# Tuning a nanobody against a bacterial nucleotidyl transferase domain

The target is a bacterial polymerase nucleotidyl transferase domain-containing protein. Its site spans helices, strands and loops, and mixes aromatic side chains with charged ones.

Target sequence: MTDQQTNDILIELKNKILQKYKLTEMRLFGSRARGDSGRHSDIDIFVRISDVNRATEEAVFDLAYETELAYNCLIDIFVFDDKALGGIHFWTPVYQNILREGLVI

Starting nanobody (VHH): EVQLVESGGGLVQPGGSLTLSCAASGFTSSLRVVAWYRQAPGKKRELVAGIYGRSLIDYMDSVKGRFTISRDNAKNSVYLQMNSLRAEDTAVYYCAASTSIGFGPDYWGQGTLVTVSS

A model of the two together, with the target as the first chain:
């Protein structure tokens, strides 16, 4: 999968999320953002959506899964809102990595 | 429901190594995060290492380069390889997991004690 195909898929996924949710940020990160990915590397995606709950998170996971099937790719998608930054230990290391390496889509 | 059972704790000398194991059972296909936490006496529980999604791994600063987290999906197991152990690594170590990246751990193991002492 080429870098252009990756960007086209990301823009399509972004637009699908925007149709249903208040998406405030999307970033590509990981090996594809660094430029050291292989052909079969995961597409690592960060999204920030206002007022996330578990149902919202699962719906976004389902969109990512549909995209995986349609384009024969592997997506890891990480769904955040502002509330998660304050109270959940899982977010601090992951979020810092995304800020360091992430490319705004 | 998911159950997590840790093993591999024990007494070890400074500079030594231990491998902690966490066996996961139940409905594990929905787990998005697996992690190791530790709690030393009189201190708050702190995140040691985590696997987020398929491939994103991070470590607390004090263990980076010494500890390695890994996952074996075929065995439904998570591991923490601890090398170059120090006295300050003494703690009860807990396996934790979550169905959500954005919300805290849903499941905790019982803990396994690691003591680093000469």

All structures and binding outcomes here are computed predictions, not measurements. Residues are numbered sequentially along each chain, not by an antibody scheme. Each trial mutates the current lead, initially the starting nanobody, and is compared with it.

## The binding loops and the target's aromatic surface

What does A35->P do in the binder's CDR1?

Prediction: The variant ranks lower. A35 has no stable contact with the target, yet with proline the binding pose becomes uncertain. Proline restricts the backbone and removes an amide hydrogen, so it may disturb the nanobody's own fold.

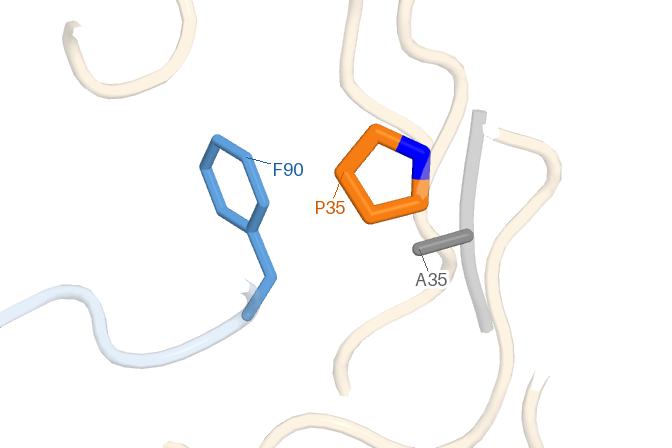
A35->P near target F90, with the old side chain in gray, the new one in orange and the target in blue. Dashes in these pictures mark polar contacts in a single prediction; a bond that most other predictions lack is treated as absent in the text.

How do Y52->D and L56->F fare together in CDR2?

Prediction: The pair underperforms in silico. In the lead, Y52 rests against target F78 and F90, and L56 against target F29, F78 and V94. The variant cannot be placed reliably. Aspartate seems a poor partner for this greasy surface, but either mutation could be responsible.

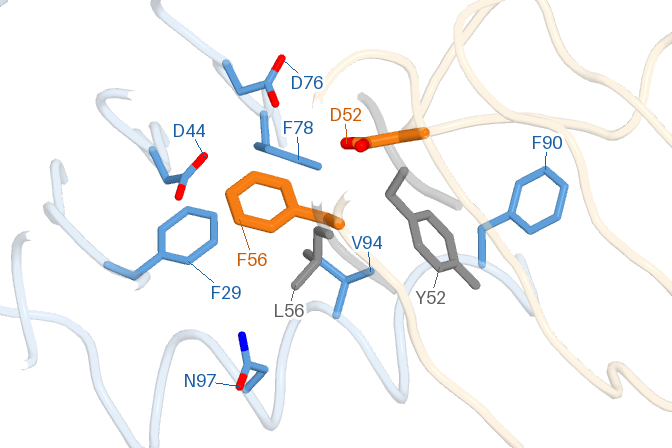
Y52->D and L56->F, laid onto the earlier design's pose, with target residues including F29, F78, F90 and V94.

What comes of R32->F in CDR1?

Prediction: It is predicted to diminish binding. R32 lies against target F61, and although a second ring might seem a natural partner there, the variant has no dependable pose.

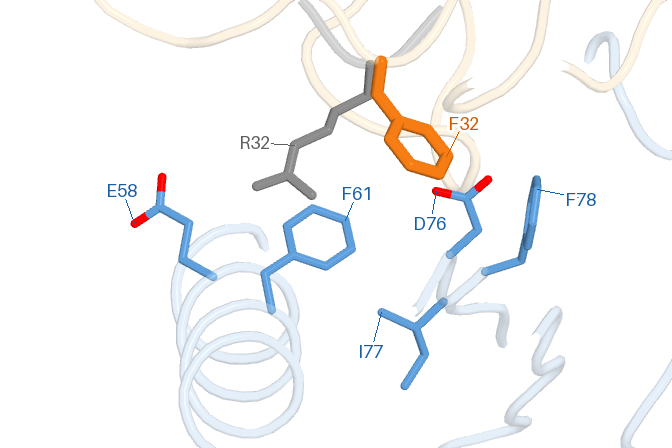
R32->F with target E58, F61, D76, I77 and F78.

How does T99->Y play out in CDR3?

Prediction: The predicted effect is negative. T99 hydrogen-bonds to target R54, whereas the tyrosine variant docks uncertainly. Tyrosine keeps a hydroxyl but carries it much farther out, probably beyond where that bond can form.

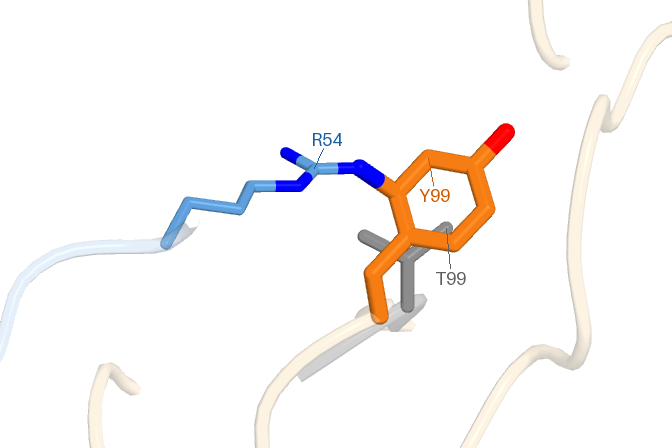
T99->Y beside target R54.

Does S55->T in CDR2 make a difference?

Prediction: It ranks about the same and is not kept. Serine and threonine both just graze target D42, D44 and D76, so the extra methyl appears to add little.

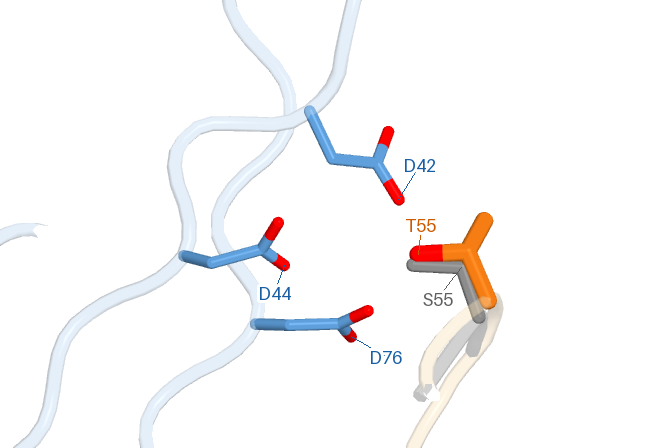
S55->T with target D42, D44 and D76.

What about R32->S in CDR1?

Prediction: This variant ranks lower. The side chain that met target F61 is cut short, and the pose is unreliable. With both serine and phenylalanine falling behind, arginine's reach or charge may be what matters.

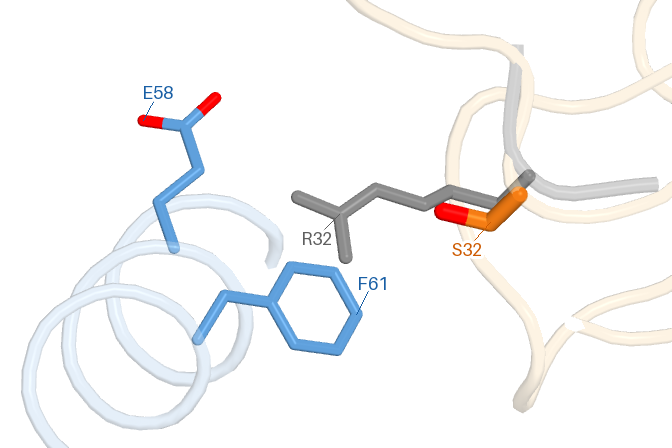
R32->S with target E58 and F61.

How does CDR2 respond to G53->S?

Prediction: The mutation is predicted to diminish binding. G53 only brushes target D76 and F78, and the serine variant has no trustworthy placement. These contacts do not explain the loss.

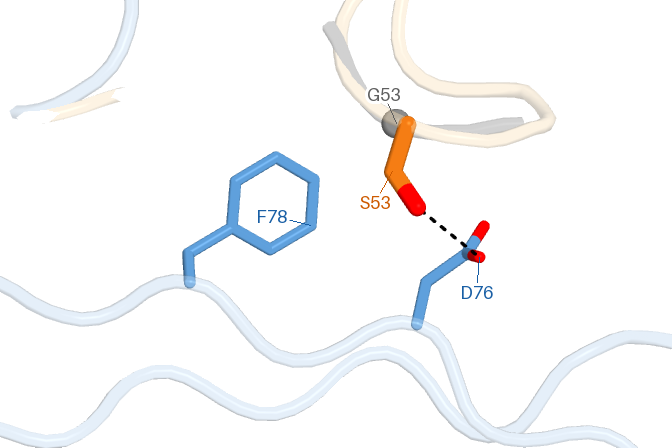
G53->S with target D76 and F78.

## CDR3 and the surface around target E57

What happens with G104->F?

Prediction: It underperforms in silico. Binder G104 makes only glancing contact with target R54, and phenylalanine leaves the docking in doubt. The loop may need glycine's small size or flexibility.

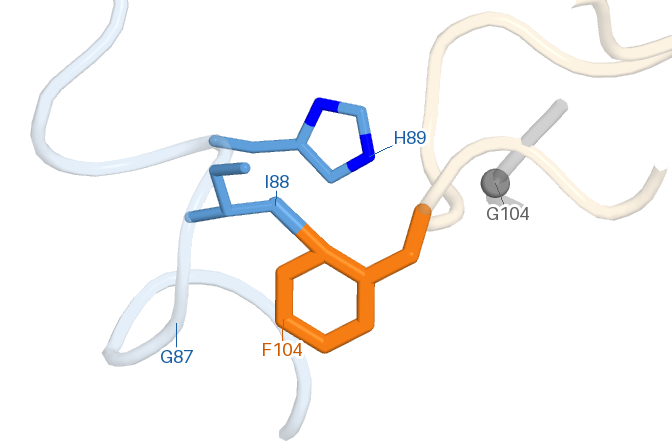
G104->F with target G87, I88 and H89.

What happens with G102->I?

Prediction: It outperforms in silico and becomes the current lead. The backbone of binder G102 hydrogen-bonds to target E57 and W91, while I102 instead nestles against target V52 and F80. Covering those hydrophobic side chains plausibly outweighs the lost bonds.

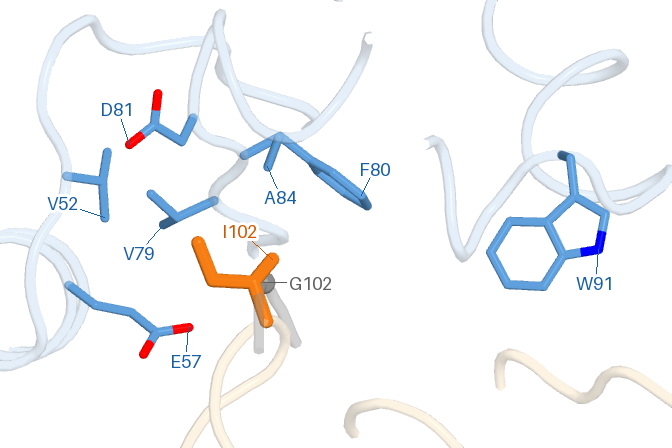
G102->I with target residues including V52, E57, F80 and W91.

Next door, what does I101->T do?

Prediction: The predicted effect is neutral, so the lead keeps I101. Both residues touch target F78 and bond to target E57 through their backbone. Threonine adds hydrogen bonds to target E57, W91 and the V79 backbone, plus packing against W91, while binder Y52 gains contact with target V94. The cost of burying a polar group may cancel these gains.

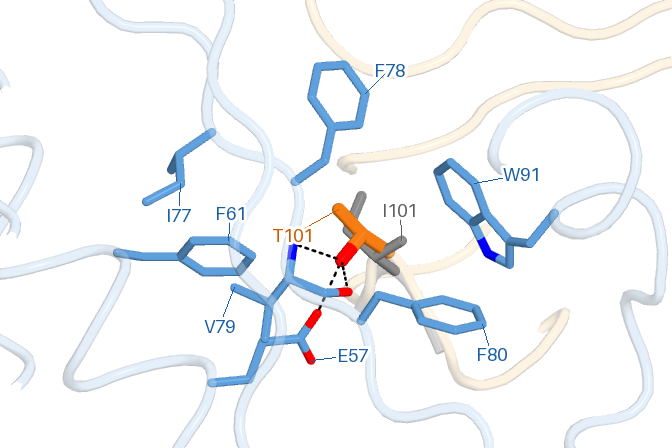
I101->T with target residues including E57, F78, V79 and W91.

What if I101->T is combined with I102->G?

Prediction: The combination ranks lower. T101 keeps its contacts with target E57 and F78 and bonds to the V79 backbone. G102 regains a backbone bond to target E57 but gives up V52 and F80. Elsewhere, binder Y52 picks up target V94, and binder F103 picks up target E57. Since I101->T alone is neutral, the drop points to the loss of I102.

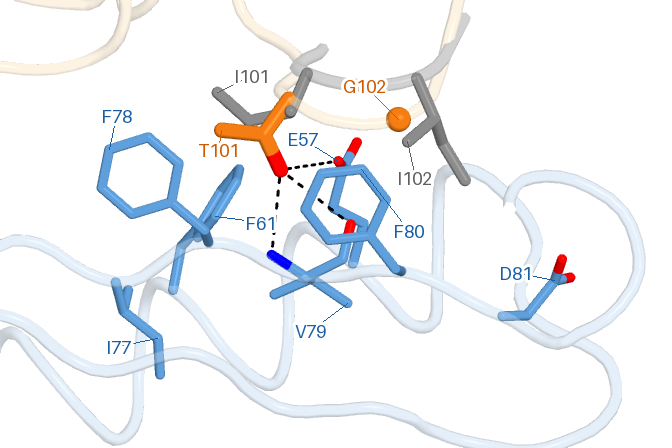
I101->T and I102->G with target residues including E57, F78, V79 and F80.

How does G104->N compare with the lead?

Prediction: Its predicted effect is negative. Asparagine skims target R54 just as glycine does, but neighbouring binder F103 loses contact with target V52. Together with the phenylalanine result, this suggests that G104 helps shape the loop.

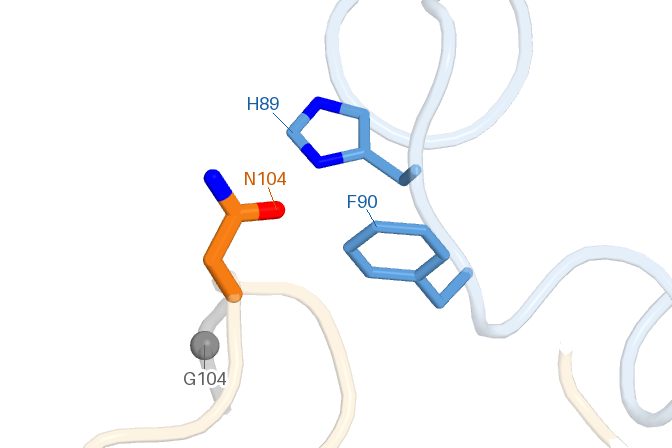
G104->N, with the old binder laid onto the new pose, near target H89 and F90.

What do I57->V in CDR2 and F103->S in CDR3 do together?

Prediction: The variant ranks far lower. Binder I57 has no lasting target contact, whereas F103 lies across target V52, N53 and R54. No reliable pose remains. Losing the ring is the likelier cause, though neither mutation is tested alone.

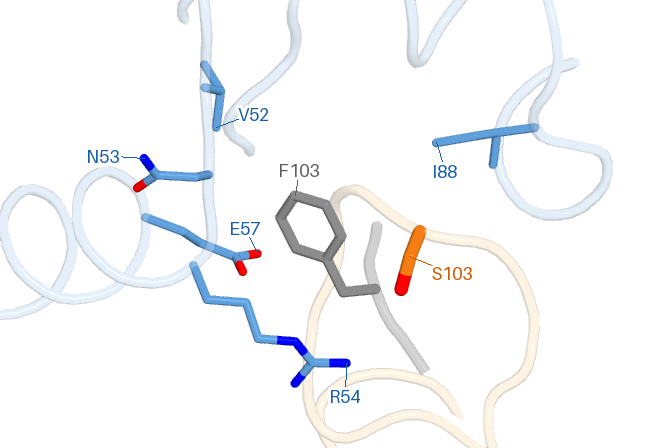
F103->S with target V52, N53, R54, E57 and I88.

And G53->V in CDR2 with S100->A in CDR3?

Prediction: The pair is predicted to diminish binding greatly. Alanine lacks the hydroxyl with which S100 can bond to target E57, and valine adds a branch where G53 lightly touches target D76 and F78. The pose becomes uncertain, and the two effects cannot be separated.

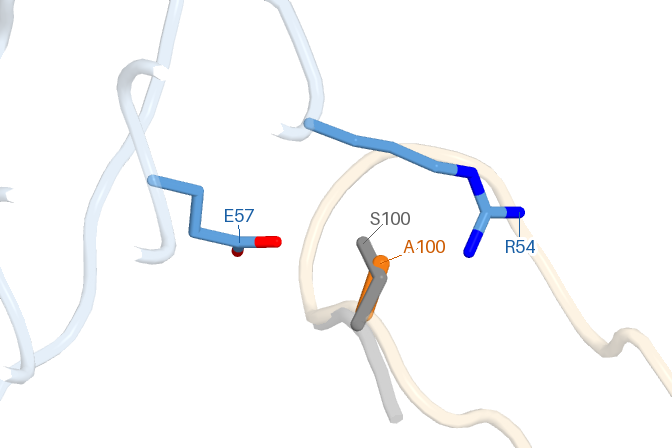
S100->A with target R54 and E57.

## CDR2, CDR1 and the surface around target F78 and F90

What is the effect of G53->F?

Prediction: It ranks about level, and the lead keeps glycine. Where G53 hardly reaches the target, the ring settles against target F61, D76, I77 and F78. Meanwhile, binder R54 gains contact with target L74 but loses its packing and backbone bond to target D76, which may offset the benefit. Size alone therefore cannot explain the earlier results at this position.

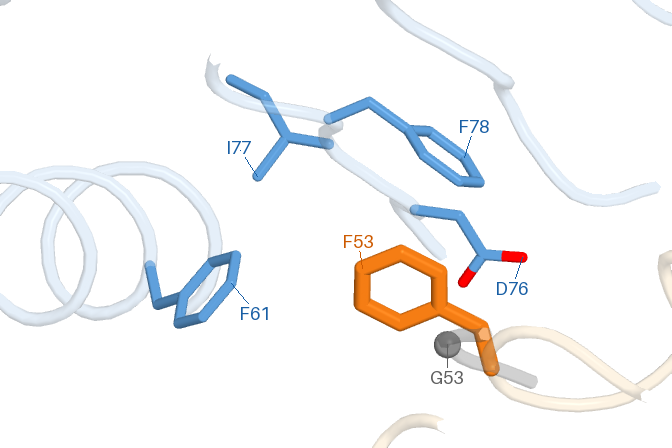
G53->F with target F61, D76, I77 and F78.

How does D58->V fare in CDR2?

Prediction: It is predicted to boost binding and is carried forward. In the lead, D58 sits against target V94, while valine meets target F90. Binder I102 also gains target A84, although binder L56 loses target F29 and V94. A nonpolar side chain probably suits this hydrophobic patch better than a carboxylate, which prefers water.

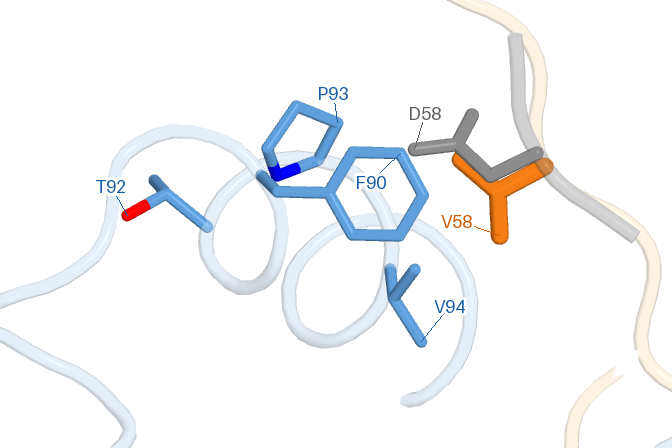
D58->V with target F90, T92, P93 and V94.

What follows from V33->T in CDR1 plus Y59->V in CDR2?

Prediction: The pair ranks higher and becomes the current lead. Neither position holds a steady target contact in the preceding lead or in the variant, but binder framework residue M60 now reaches target F90. The benefit may be indirect, and neither mutation can be credited alone.

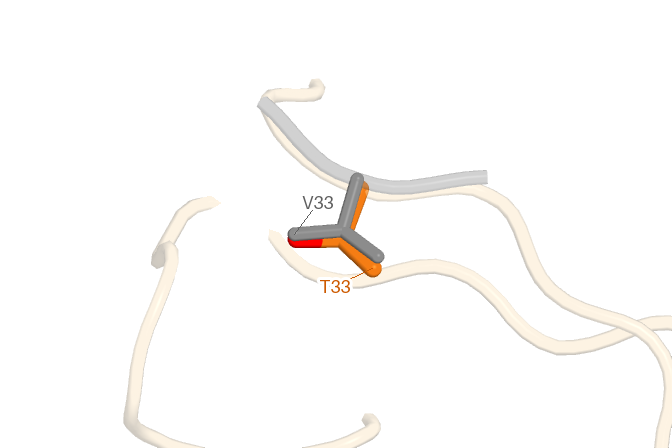
V33->T, with no target residue close enough to be drawn.

## The interface as a whole

The best design carries V33->T, D58->V, Y59->V and G102->I. It ranks far higher than the starting nanobody, and its interface is predicted with confidence.

Final sequence: EVQLVESGGGLVQPGGSLTLSCAASGFTSSLRTVAWYRQAPGKKRELVAGIYGRSLIVVMDSVKGRFTISRDNAKNSVYLQMNSLRAEDTAVYYCAASTSIIFGPDYWGQGTLVTVSS

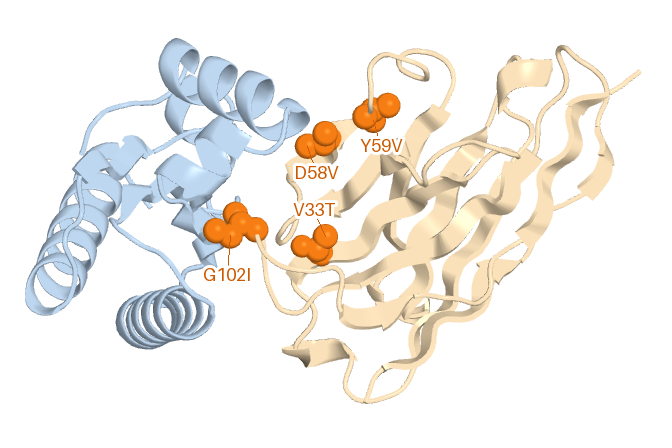
The final complex, with the target in pale blue, the binder in pale orange and side chains that differ from the start as orange spheres.

The predictions favor a binder that covers the target's hydrophobic patches. In CDR3, that means isoleucine at 102 against target V52, F80 and A84, with an aromatic F103 beside it. Binder I101 covers target F61, F78 and W91, though threonine does about as well there. Target F90 is surrounded by binder L47, Y52, V58 and M60, with valine preferred to aspartate at 58, while binder L56 meets target F78.

The favored design also keeps its polar partners. Binder T99 and D106 hold target R54 through a hydrogen bond and a salt bridge, and binder S100 and the I101 backbone bond to target E57. Binder R54 forms a salt bridge with target E68, and its backbone and that of S55 bond to target D76.

The predictions argue against proline at binder position 35, serine at 53, tyrosine at 99, and the replacements tried for R32 and G104. Caution about changing binder Y52, L56, S100 and F103 rests on paired mutations only. Extra contacts alone do not ensure a higher rank: the clearest predicted gains come from branched nonpolar side chains placed next to the target's own.